Mutational analysis of a minibinder against an Aureispira DUF4783 protein

The target is a DUF4783 domain-containing protein from Aureispira.

Target sequence: MKTLLLLLVATTLYGQPDFKSVISAIKAGNTAGIGAYMDANVEVTVGDKDGIYAKSKAISVVSDFFKEHIPSNCSLVHSGAARDEASYYCIGNLSAKGAQYRVYIFFKKVGGTYLIQEMRFEKE

Starting binder sequence: QSAEEEEKLLEELFEIMADVMNNYSDRLNRNVPDSDDPDDPPPPGPDAETSRIMSRLFFELYDFYEKYEELQQQ

Predicted starting complex, target first:
Amino acid sequence: MKTLLLLLVATTLYGQPDFKSVISAIKAGNTAGIGAYMDANVEVTVGDKDGIYAKSKAISVVSDFFKEHIPSNCSLVHSGAARDEASYYCIGNLSAKGAQYRVYIFFKKVGGTYLIQEMRFEKE
Amino acid sequence: QSAEEEEKLLEELFEIMADVMNNYSDRLNRNVPDSDDPDDPPPPGPDAETSRIMSRLFFELYDFYEKYEELQQQ
């Protein structure tokens, strides 16, 4: 009983991306905190910037976006997984400098950890 | 039954799209040349553009899901 319960709790804690931490980092404009969840190469779409970047440049692209569009709130509105749970996505709402953005983040399990593969910020 | 069935179909569509993105991410070209100018990135590869299109479909599917949920509460 206790061993099975412990395994279920551990699986739950490690069985999906840390959506809340990423969303909180976006809300705070904390791009270093977002970068902690990035894979080596990340596809980023923000404003008029669009492409695949190495992690350090992806952080810089998102940081530049936040400098022009300071976040005031970000909330998770939906999340889900691929059937084998190798990948997850989430959708969020971002309020930044009086504008609303839809946020899409795609995660893939890499070496036992879910890492960001793609981030998209689209003005509503 | 139809409302519950429709919600299950929407959940399955999200799952199928996540499956597609998962398979596509294995094929993404991650050998992007390093650029010193973050305002002038190298052009994305073919798999990157497909990935961008699929993420847009997630937004559209979520918009339908949100509208569906509003209608079910009326």
């Amino acid at each position: 009983m206790k061993t099975l319960l412990l395994l279920l709790v551990a699986t739950t804690l490690y069985g999906q991306p840390d959506f809340k931490s990423v969303i909180s980092a976006i809300k705070a404009g904390n791009t270093a905190g977002i970068g902690a969840y990035m894979d080596a190469n990340v596809e980023v779409t923000v404003g008029d910037k669009d492409g695949i970047y190495a992690k350090s440049k992806a952080i810089s692209v998102v940081s530049d976006f936040f400098k022009e569009h300071i976040p005031s709130n970000c909330s998770l509105v939906h999340s889900g997984a691929a059937r084998d749970e190798a990948s997850y996505y989430c959708i969020g709402n971002l309020s930044a400098k009086g504008a609303q953005y839809r946020v899409y983040i795609f995660f893939k399990k890499v070496g036992g950890t879910y890492l960001i593969q793609e981030m998209r910020f689209e003005k509503e | 039954q139809s409302a519950e069935e429709e919600e299950k179909l929407l959940e399955e569509l999200f799952e199928i799209m996540a499956d597609v993105m998962n398979n596509y991410s294995d094929r993404l070209n991650r050998n992007v040349p390093d650029s010193d100018d973050p305002d002038d990135p190298p052009p994305p590869g073919p798999d990157a553009e497909t990935s961008r299109i699929m993420s847009r479909l997630f937004f559209e599917l979520y918009d339908f899901y949100e509208k569906y949920e509003e209608l079910q509460q009326q």

All structures and binding effects described here are computed, not measured, and remain to be confirmed by experiment.

(1) The binder mutations p.Asn22Trp and p.Ala48Glu together reduce predicted binding relative to the starting sequence, which remains the working design. Asn22, in binder helix 1, hydrogen-bonds to target Ser87 and Lys108, while Ala48 in helix 2 only grazes target Glu43. The variant cannot be placed reliably on the target. A bulky indole may crowd the first site, and a carboxylate may be repelled at the second.

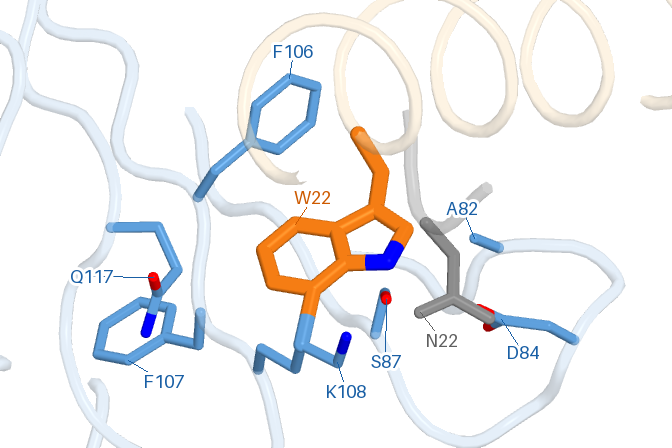
Binder p.Asn22Trp, with the old side chain in gray, the new one in orange, and target residues including Ser87, Phe106 and Lys108 in blue. Each close-up shows one of several predicted models, with close polar atoms joined by dashes; the text follows the consensus of the predictions, so the two can differ.

(2) The variant carrying p.Ala18Tyr and p.Arg56Leu ranks lower and is not kept. Binder Ala18 rests against target Ala82 and Tyr89, and binder Arg56 forms a salt bridge with target Glu122. No dependable complex is obtained after mutation. Tyrosine may need more room than the alanine site offers, and leucine cannot form the ion pair, but the two effects are not separated.

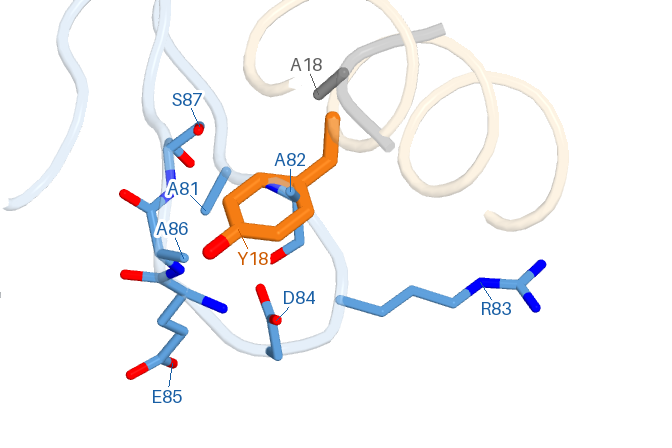
Binder p.Ala18Tyr near target Ala82, Arg83 and Ser87, overlaid on the earlier design's pose.

(3) For p.Asp19Glu alone, the predicted effect is negative, and Asp19 is retained. This binder aspartate engages target loop residue Arg83 through both a salt bridge and a hydrogen bond to its backbone. The glutamate variant has no well-defined binding mode. Because the charge is conserved, the result suggests that an extra methylene misplaces the carboxylate against this loop.

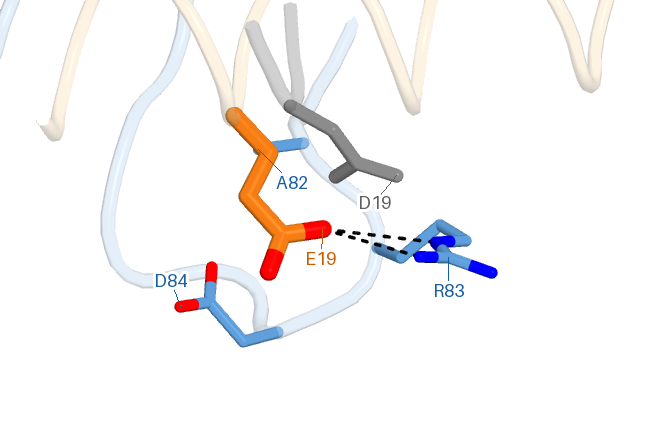
Binder p.Asp19Glu beside target Ala82, Arg83 and Asp84.

(4) With p.Val32Ala and p.Arg56Lys, predicted binding is essentially unchanged, and the working design stays as it is. In the binder loop, Val32 touches target Ile52, whereas Ala32 touches target Asn41. Lys56 does not maintain the arginine's bridge to target Glu122, and binder Glu15 loses its bridge to target Arg83. Meanwhile, binder Tyr24 gains a hydrogen bond to target Glu43, and binder Ser25 and Pro33 meet target Gln117 and Ile52, respectively. These gains may offset the losses.

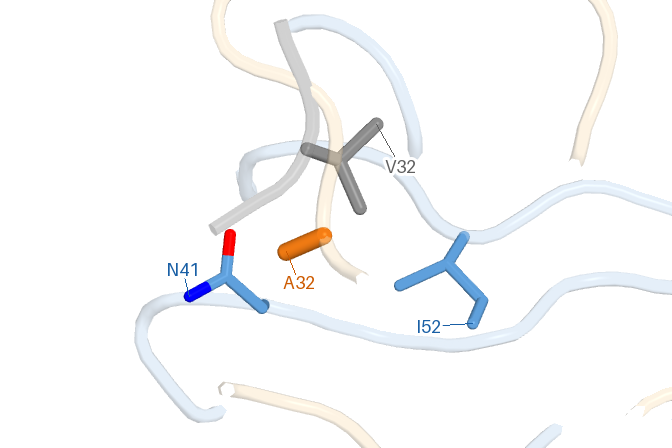
Binder p.Val32Ala with target Asn41 and Ile52.

(5) Combining p.Ser55Val and p.Phe58Leu greatly improves predicted binding, and this variant becomes the working design. Both positions lie in helix 2, facing the target's strands. Val55 keeps the serine's contact with target Tyr104 and adds target Arg120. Leu58 keeps the phenylalanine's contacts with target Tyr89 and Tyr104 and also reaches target Ile91. Compact aliphatic side chains plausibly fit this largely nonpolar surface better than a hydroxyl and a rigid ring, although neither mutation is tested alone. The gain comes despite lost contacts of binder Phe14, Val32 and Ser51 with target Tyr89, Ile52 and Glu43, respectively.

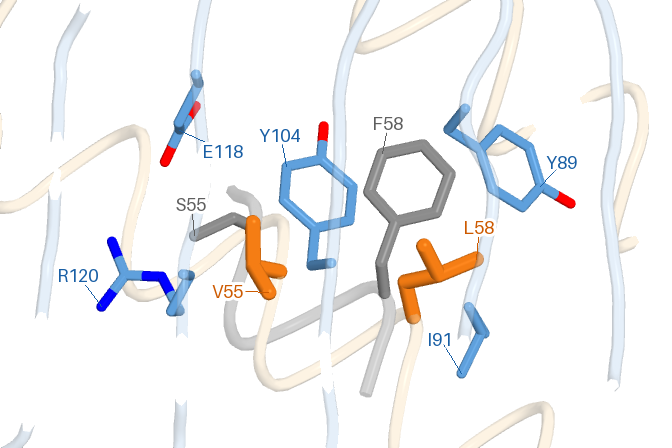
Binder p.Ser55Val and p.Phe58Leu with target Tyr89, Ile91, Tyr104 and Arg120.

(6) Against the new working design, p.Asp19Trp with p.Phe59Tyr ranks far lower and is discarded. Before mutation, binder Asp19 holds target Arg83, and binder Phe59 lies against target Ile91, Arg102, Val103, Tyr104 and Glu122. The variant's placement is uncertain. Tryptophan removes the charge that pairs with the arginine, and the tyrosine hydroxyl may be hard to accommodate around an already well-surrounded ring.

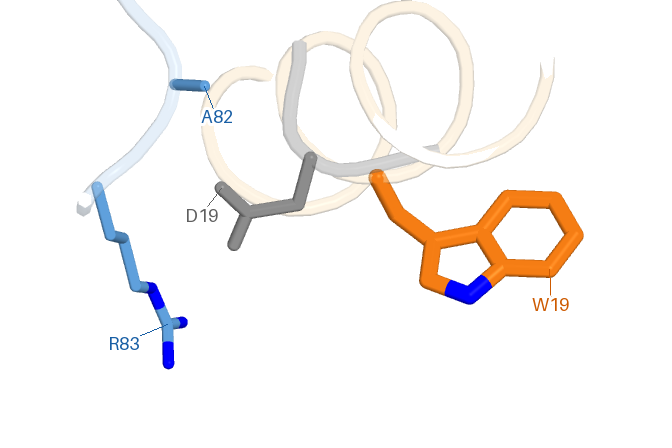
Binder p.Asp19Trp beside target Ala82 and Arg83, overlaid on the earlier design's pose.

(7) The mutations p.Phe14Leu and p.Asp63Ile have a strongly negative predicted effect and are not adopted. In the working design, Phe14 in helix 1 contacts target His78, and Asp63 in helix 2 pairs with target Arg102. The new contacts cannot be assigned with confidence. Loss of aromatic packing against the histidine, loss of the salt bridge, or both could be responsible.

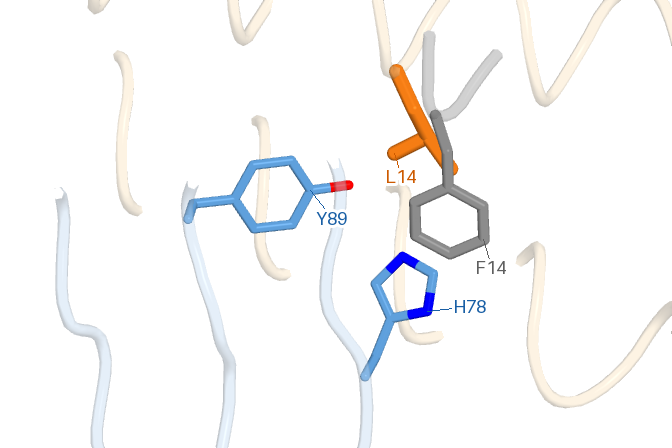
Binder p.Phe14Leu with target His78 and Tyr89.

(8) When p.Asp19Ala is paired with p.Ser51Glu, predicted binding is sharply reduced, and neither is kept. No reliable bound arrangement emerges. Alanine cannot reproduce the polar interactions of binder Asp19 with target Arg83. Binder Ser51 hydrogen-bonds to target Glu118, so a glutamate there would replace a donor with a like charge, probably causing repulsion.

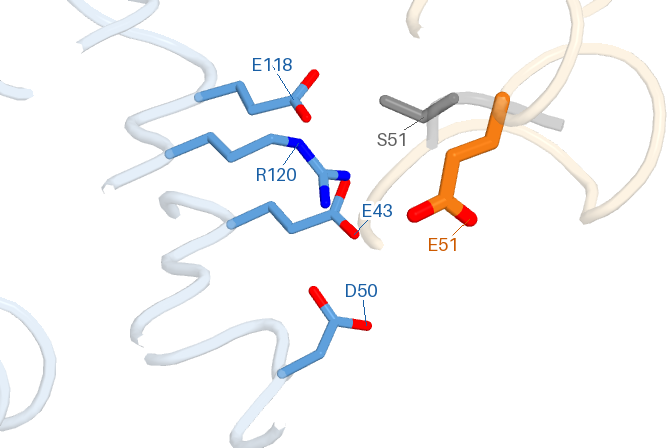
Binder p.Ser51Glu near target Glu43, Glu118 and Arg120, overlaid on the earlier design's pose.

(9) The variant with p.Asn22Val and p.Val55Leu ranks much lower and is set aside. Binder Asn22 sits against target Ala82 and Ser87, hydrogen-bonding to the latter, while binder Val55 contacts target Tyr104 and Arg120. The mutated binder is not docked convincingly. A β-branched valine may fit poorly at helical position 22, or the longer leucine may overfill the space at position 55.

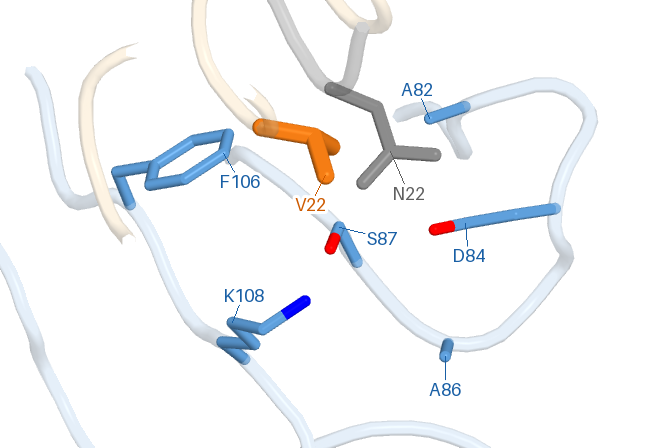
Binder p.Asn22Val with target Ala82, Ser87, Phe106 and Lys108.

(10) Introducing p.Arg52Val together with p.Val55Leu greatly reduces predicted binding, leaving the working design in place. Binder Arg52 makes only marginal contact with target Arg120, against which binder Val55 packs, and the variant yields no trustworthy interface. Leu55 is shared with variant 9, which strengthens the suspicion that it is too large, although it is accompanied by another mutation in both cases.

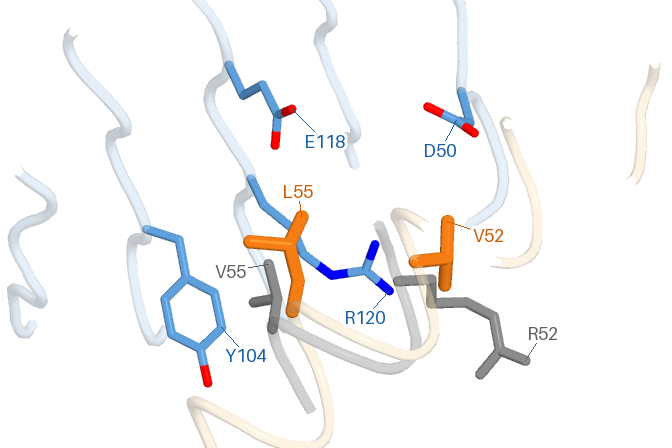
Binder p.Arg52Val and p.Val55Leu with target Asp50, Tyr104, Glu118 and Arg120.

(11) On its own, p.Tyr62Lys has a large negative predicted effect, and Tyr62 is retained. This helix 2 ring covers target Val77, His78 and Ile91, whereas the lysine variant has no settled position on the target. A flexible, charged side chain is probably a poor substitute for a broad ring on this mostly nonpolar patch.

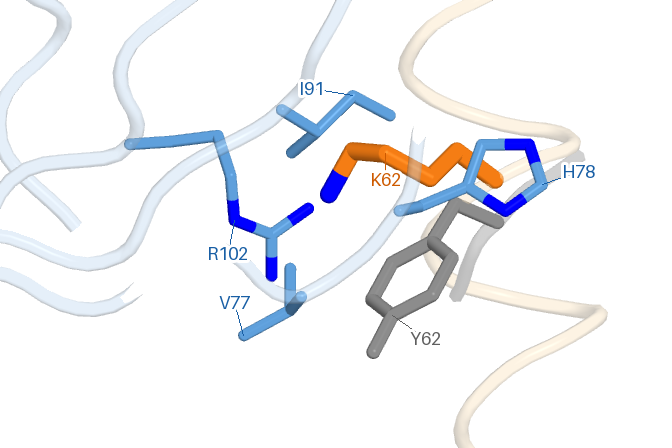
Binder p.Tyr62Lys near target Val77, His78, Ile91 and Arg102, overlaid on the earlier design's pose.

(12) With p.Ala48Phe and p.Ser51Phe, the binder ranks far lower, and both mutations are dropped. Binder Ala48 lightly brushes target Glu43, Asp50 and Arg120, and binder Ser51 donates a hydrogen bond to target Glu118. The variant's interface is unresolved. Two large rings on adjacent helical turns may crowd these charged residues and shield them from water without supplying polar partners.

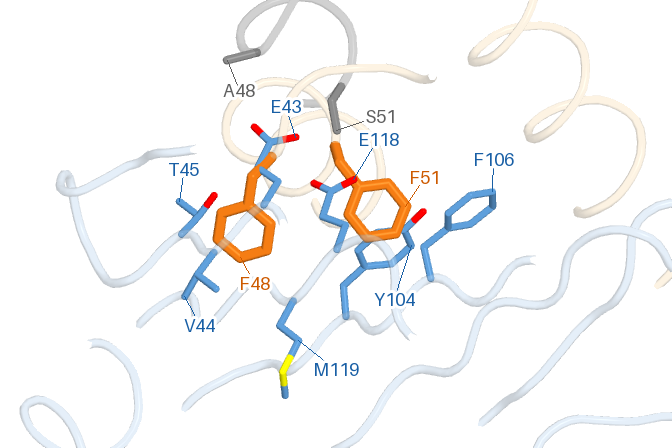
Binder p.Ala48Phe and p.Ser51Phe near target Glu43, Tyr104 and Glu118, overlaid on the earlier design's pose.

(13) For p.Met21Tyr plus p.Phe59Leu, predicted binding is strongly reduced, and the variant is not kept. Met21 in binder helix 1 lies against target Tyr104 and Phe106, while binder Phe59 spans the strand surface from target Ile91 across Tyr104 to Glu122. No credible complex is available for comparison. Tyrosine may lack the flexibility that lets methionine fit against the rings, and leucine may leave part of the phenylalanine site unfilled.

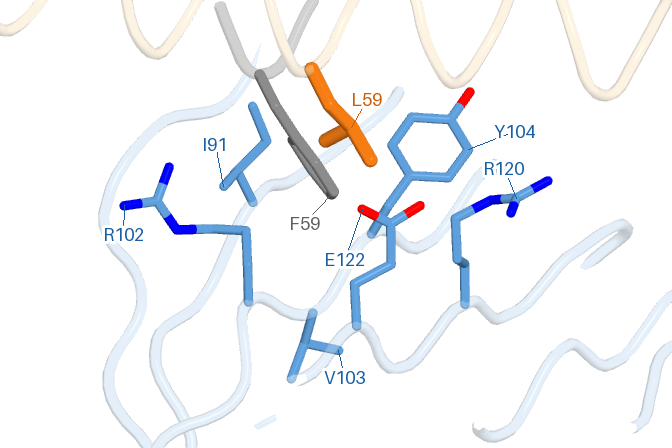
Binder p.Phe59Leu with target Ile91, Arg102, Tyr104 and Glu122.

(14) The single mutation p.Asn29His improves predicted binding and enters the working design. Asn29, in binder helix 1, has no persistent contact with the target. His29 packs against target Asn41 and Gln117 and hydrogen-bonds to the backbone of both, and binder Val32 regains its contact with target Ile52. The imidazole appears to supply the reach and hydrogen-bonding geometry needed to bring an unused position into the interface.

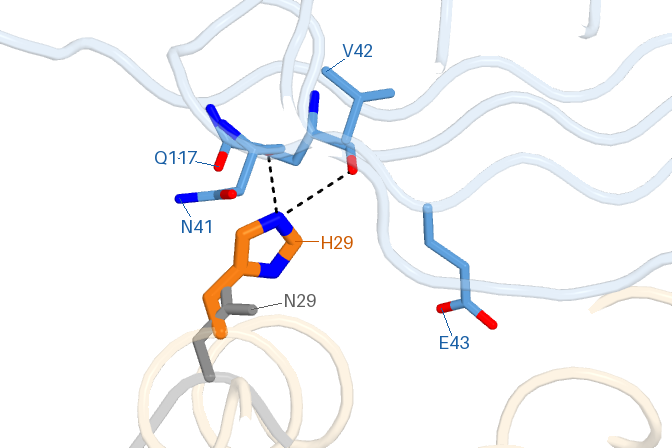
Binder p.Asn29His with target Asn41 and Gln117, the old binder overlaid on the new pose.

(15) Adding p.Asp19Glu and p.Val32Phe gives a strongly negative predicted effect, so neither is carried forward. The mutations alter the binder residues that contact target Arg83 and Ile52, respectively, and the resulting binding mode is uncertain. Glu19 is already unfavorable alone in variant 3, so its length is a likely contributor. Whether the larger loop residue adds to the penalty is unknown.

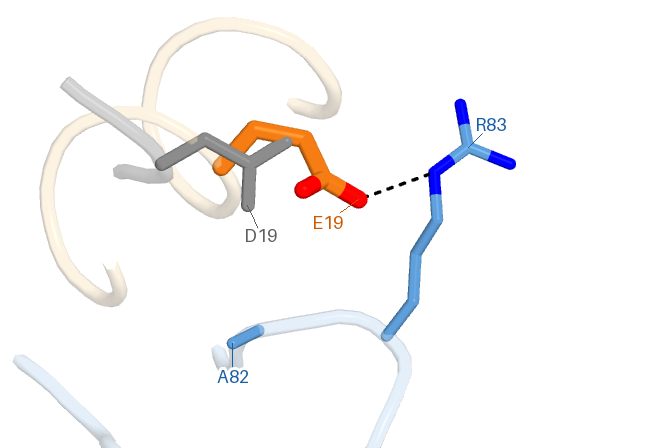
Binder p.Asp19Glu with target Ala82 and Arg83.

(16) The variant combining p.Asn22Ala and p.Ser51Leu ranks higher and becomes the working design. In the preceding model, binder Asn22 hydrogen-bonds to target Asp84, Ser87 and Lys108; Ala22 gives up these bonds and keeps only the packing against target Phe106. Binder Ser51, by this stage hydrogen-bonded to target Arg120, gives way to a leucine lying against target Glu118 and Arg120. Binder Ser25 and His29 gain hydrogen bonds to target Glu118 and binder Leu28 meets target Glu43, although His29 releases target Asn41. Leucine may pack along the aliphatic stems of the charged side chains while alanine lets helix 1 resettle, but their contributions are not isolated.

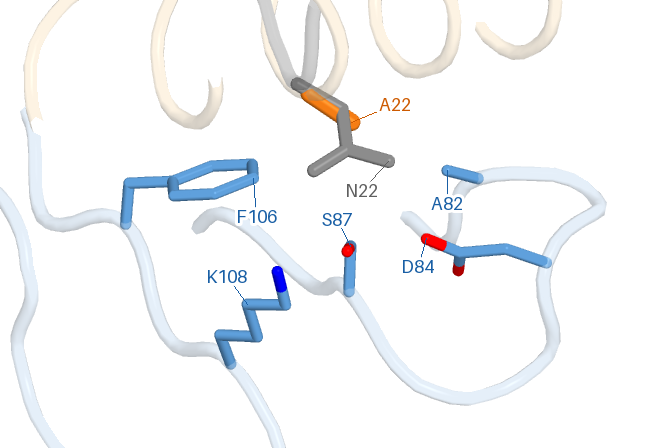
Binder p.Asn22Ala with target Asp84, Ser87, Phe106 and Lys108.

(17) After p.Tyr62Phe, predicted binding is about the same, and the working design keeps tyrosine. Phenylalanine covers the same target residues, Val77, His78 and Ile91, while binder Leu51 loses its contact with target Arg120. Taken with variant 11, this suggests that the ring matters at position 62 and the hydroxyl contributes little.

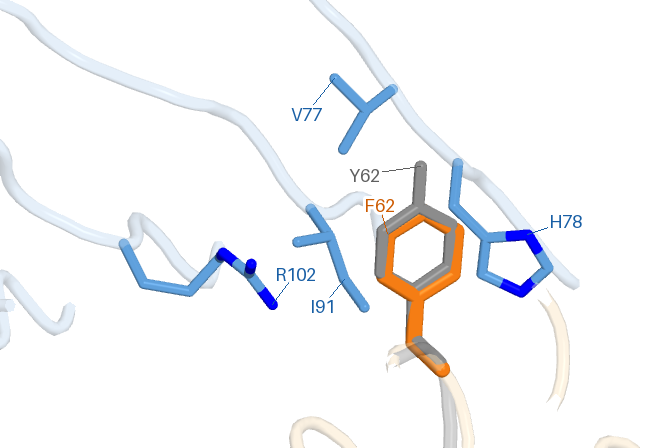
Binder p.Tyr62Phe with target Val77, His78, Ile91 and Arg102.

(18) Together, p.Ala18Arg and p.Leu51Ile greatly reduce predicted binding and are not retained. Binder Ala18 fits against target Ala82 and Tyr89, and binder Leu51 against target Glu118 and Arg120; the variant cannot be positioned with confidence. As with tyrosine in variant 2, arginine may be too large for position 18. The β-branching of isoleucine could also disturb the packing that leucine achieves.

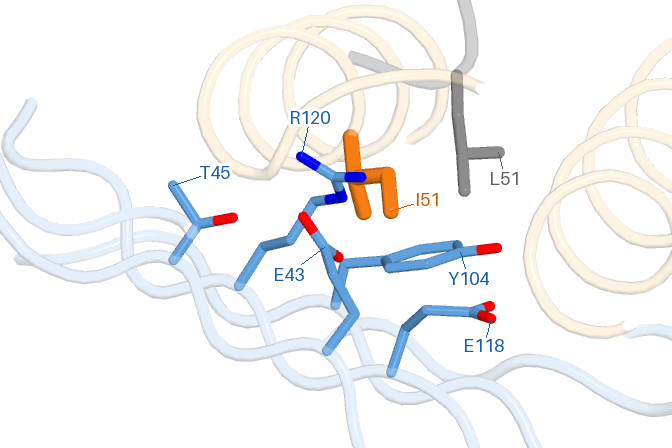
Binder p.Leu51Ile near target Glu43, Glu118 and Arg120, overlaid on the earlier design's pose.

The best design overall is variant 16, which carries p.Asn22Ala, p.Asn29His, p.Ser51Leu, p.Ser55Val and p.Phe58Leu. Its predicted binding is greatly improved over that of the starting design, and its interface is modelled with confidence.

Final binder sequence: QSAEEEEKLLEELFEIMADVMANYSDRLHRNVPDSDDPDDPPPPGPDAETLRIMVRLLFELYDFYEKYEELQQQ

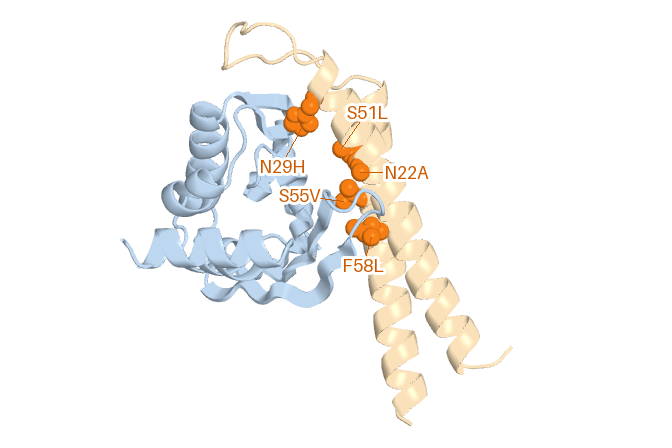
The final complex, with the target in pale blue, the binder in pale orange, and side chains that differ from the start as orange spheres.

Against this target, the predictions favor a closely fitted nonpolar face on binder helix 2. Val55 and Leu58, which together give the largest gain, join Phe59 in covering the surface around target Tyr89, Ile91 and Tyr104. On one side, an aromatic ring at binder position 62, either tyrosine or phenylalanine, covers target Val77 and His78. On the other, binder Leu51 lies along target Glu118 and Arg120.

On binder helix 1, the predictions favor aspartate at position 19 for target Arg83, and histidine at position 29 for target Gln117 and Glu118. The best design has small residues at positions 18 and 22, with Phe14 and Met21 packing against target rings. Binder Glu15, Asp26, Arg56 and Asp63 form salt bridges with target Arg83, Lys108, Glu122 and Arg102, respectively, although none of these is tested in isolation.

The clearest changes to avoid are lengthening binder Asp19 and replacing the ring at position 62 with lysine. Paired mutations also argue, less directly, against bulky residues at binder positions 18 and 22, leucine at 55, replacement of Phe59, and glutamate or phenylalanine at 48 and 51. Overall, the predictions favor side chains matched in length and shape to each site over a general increase in size or hydrophobicity.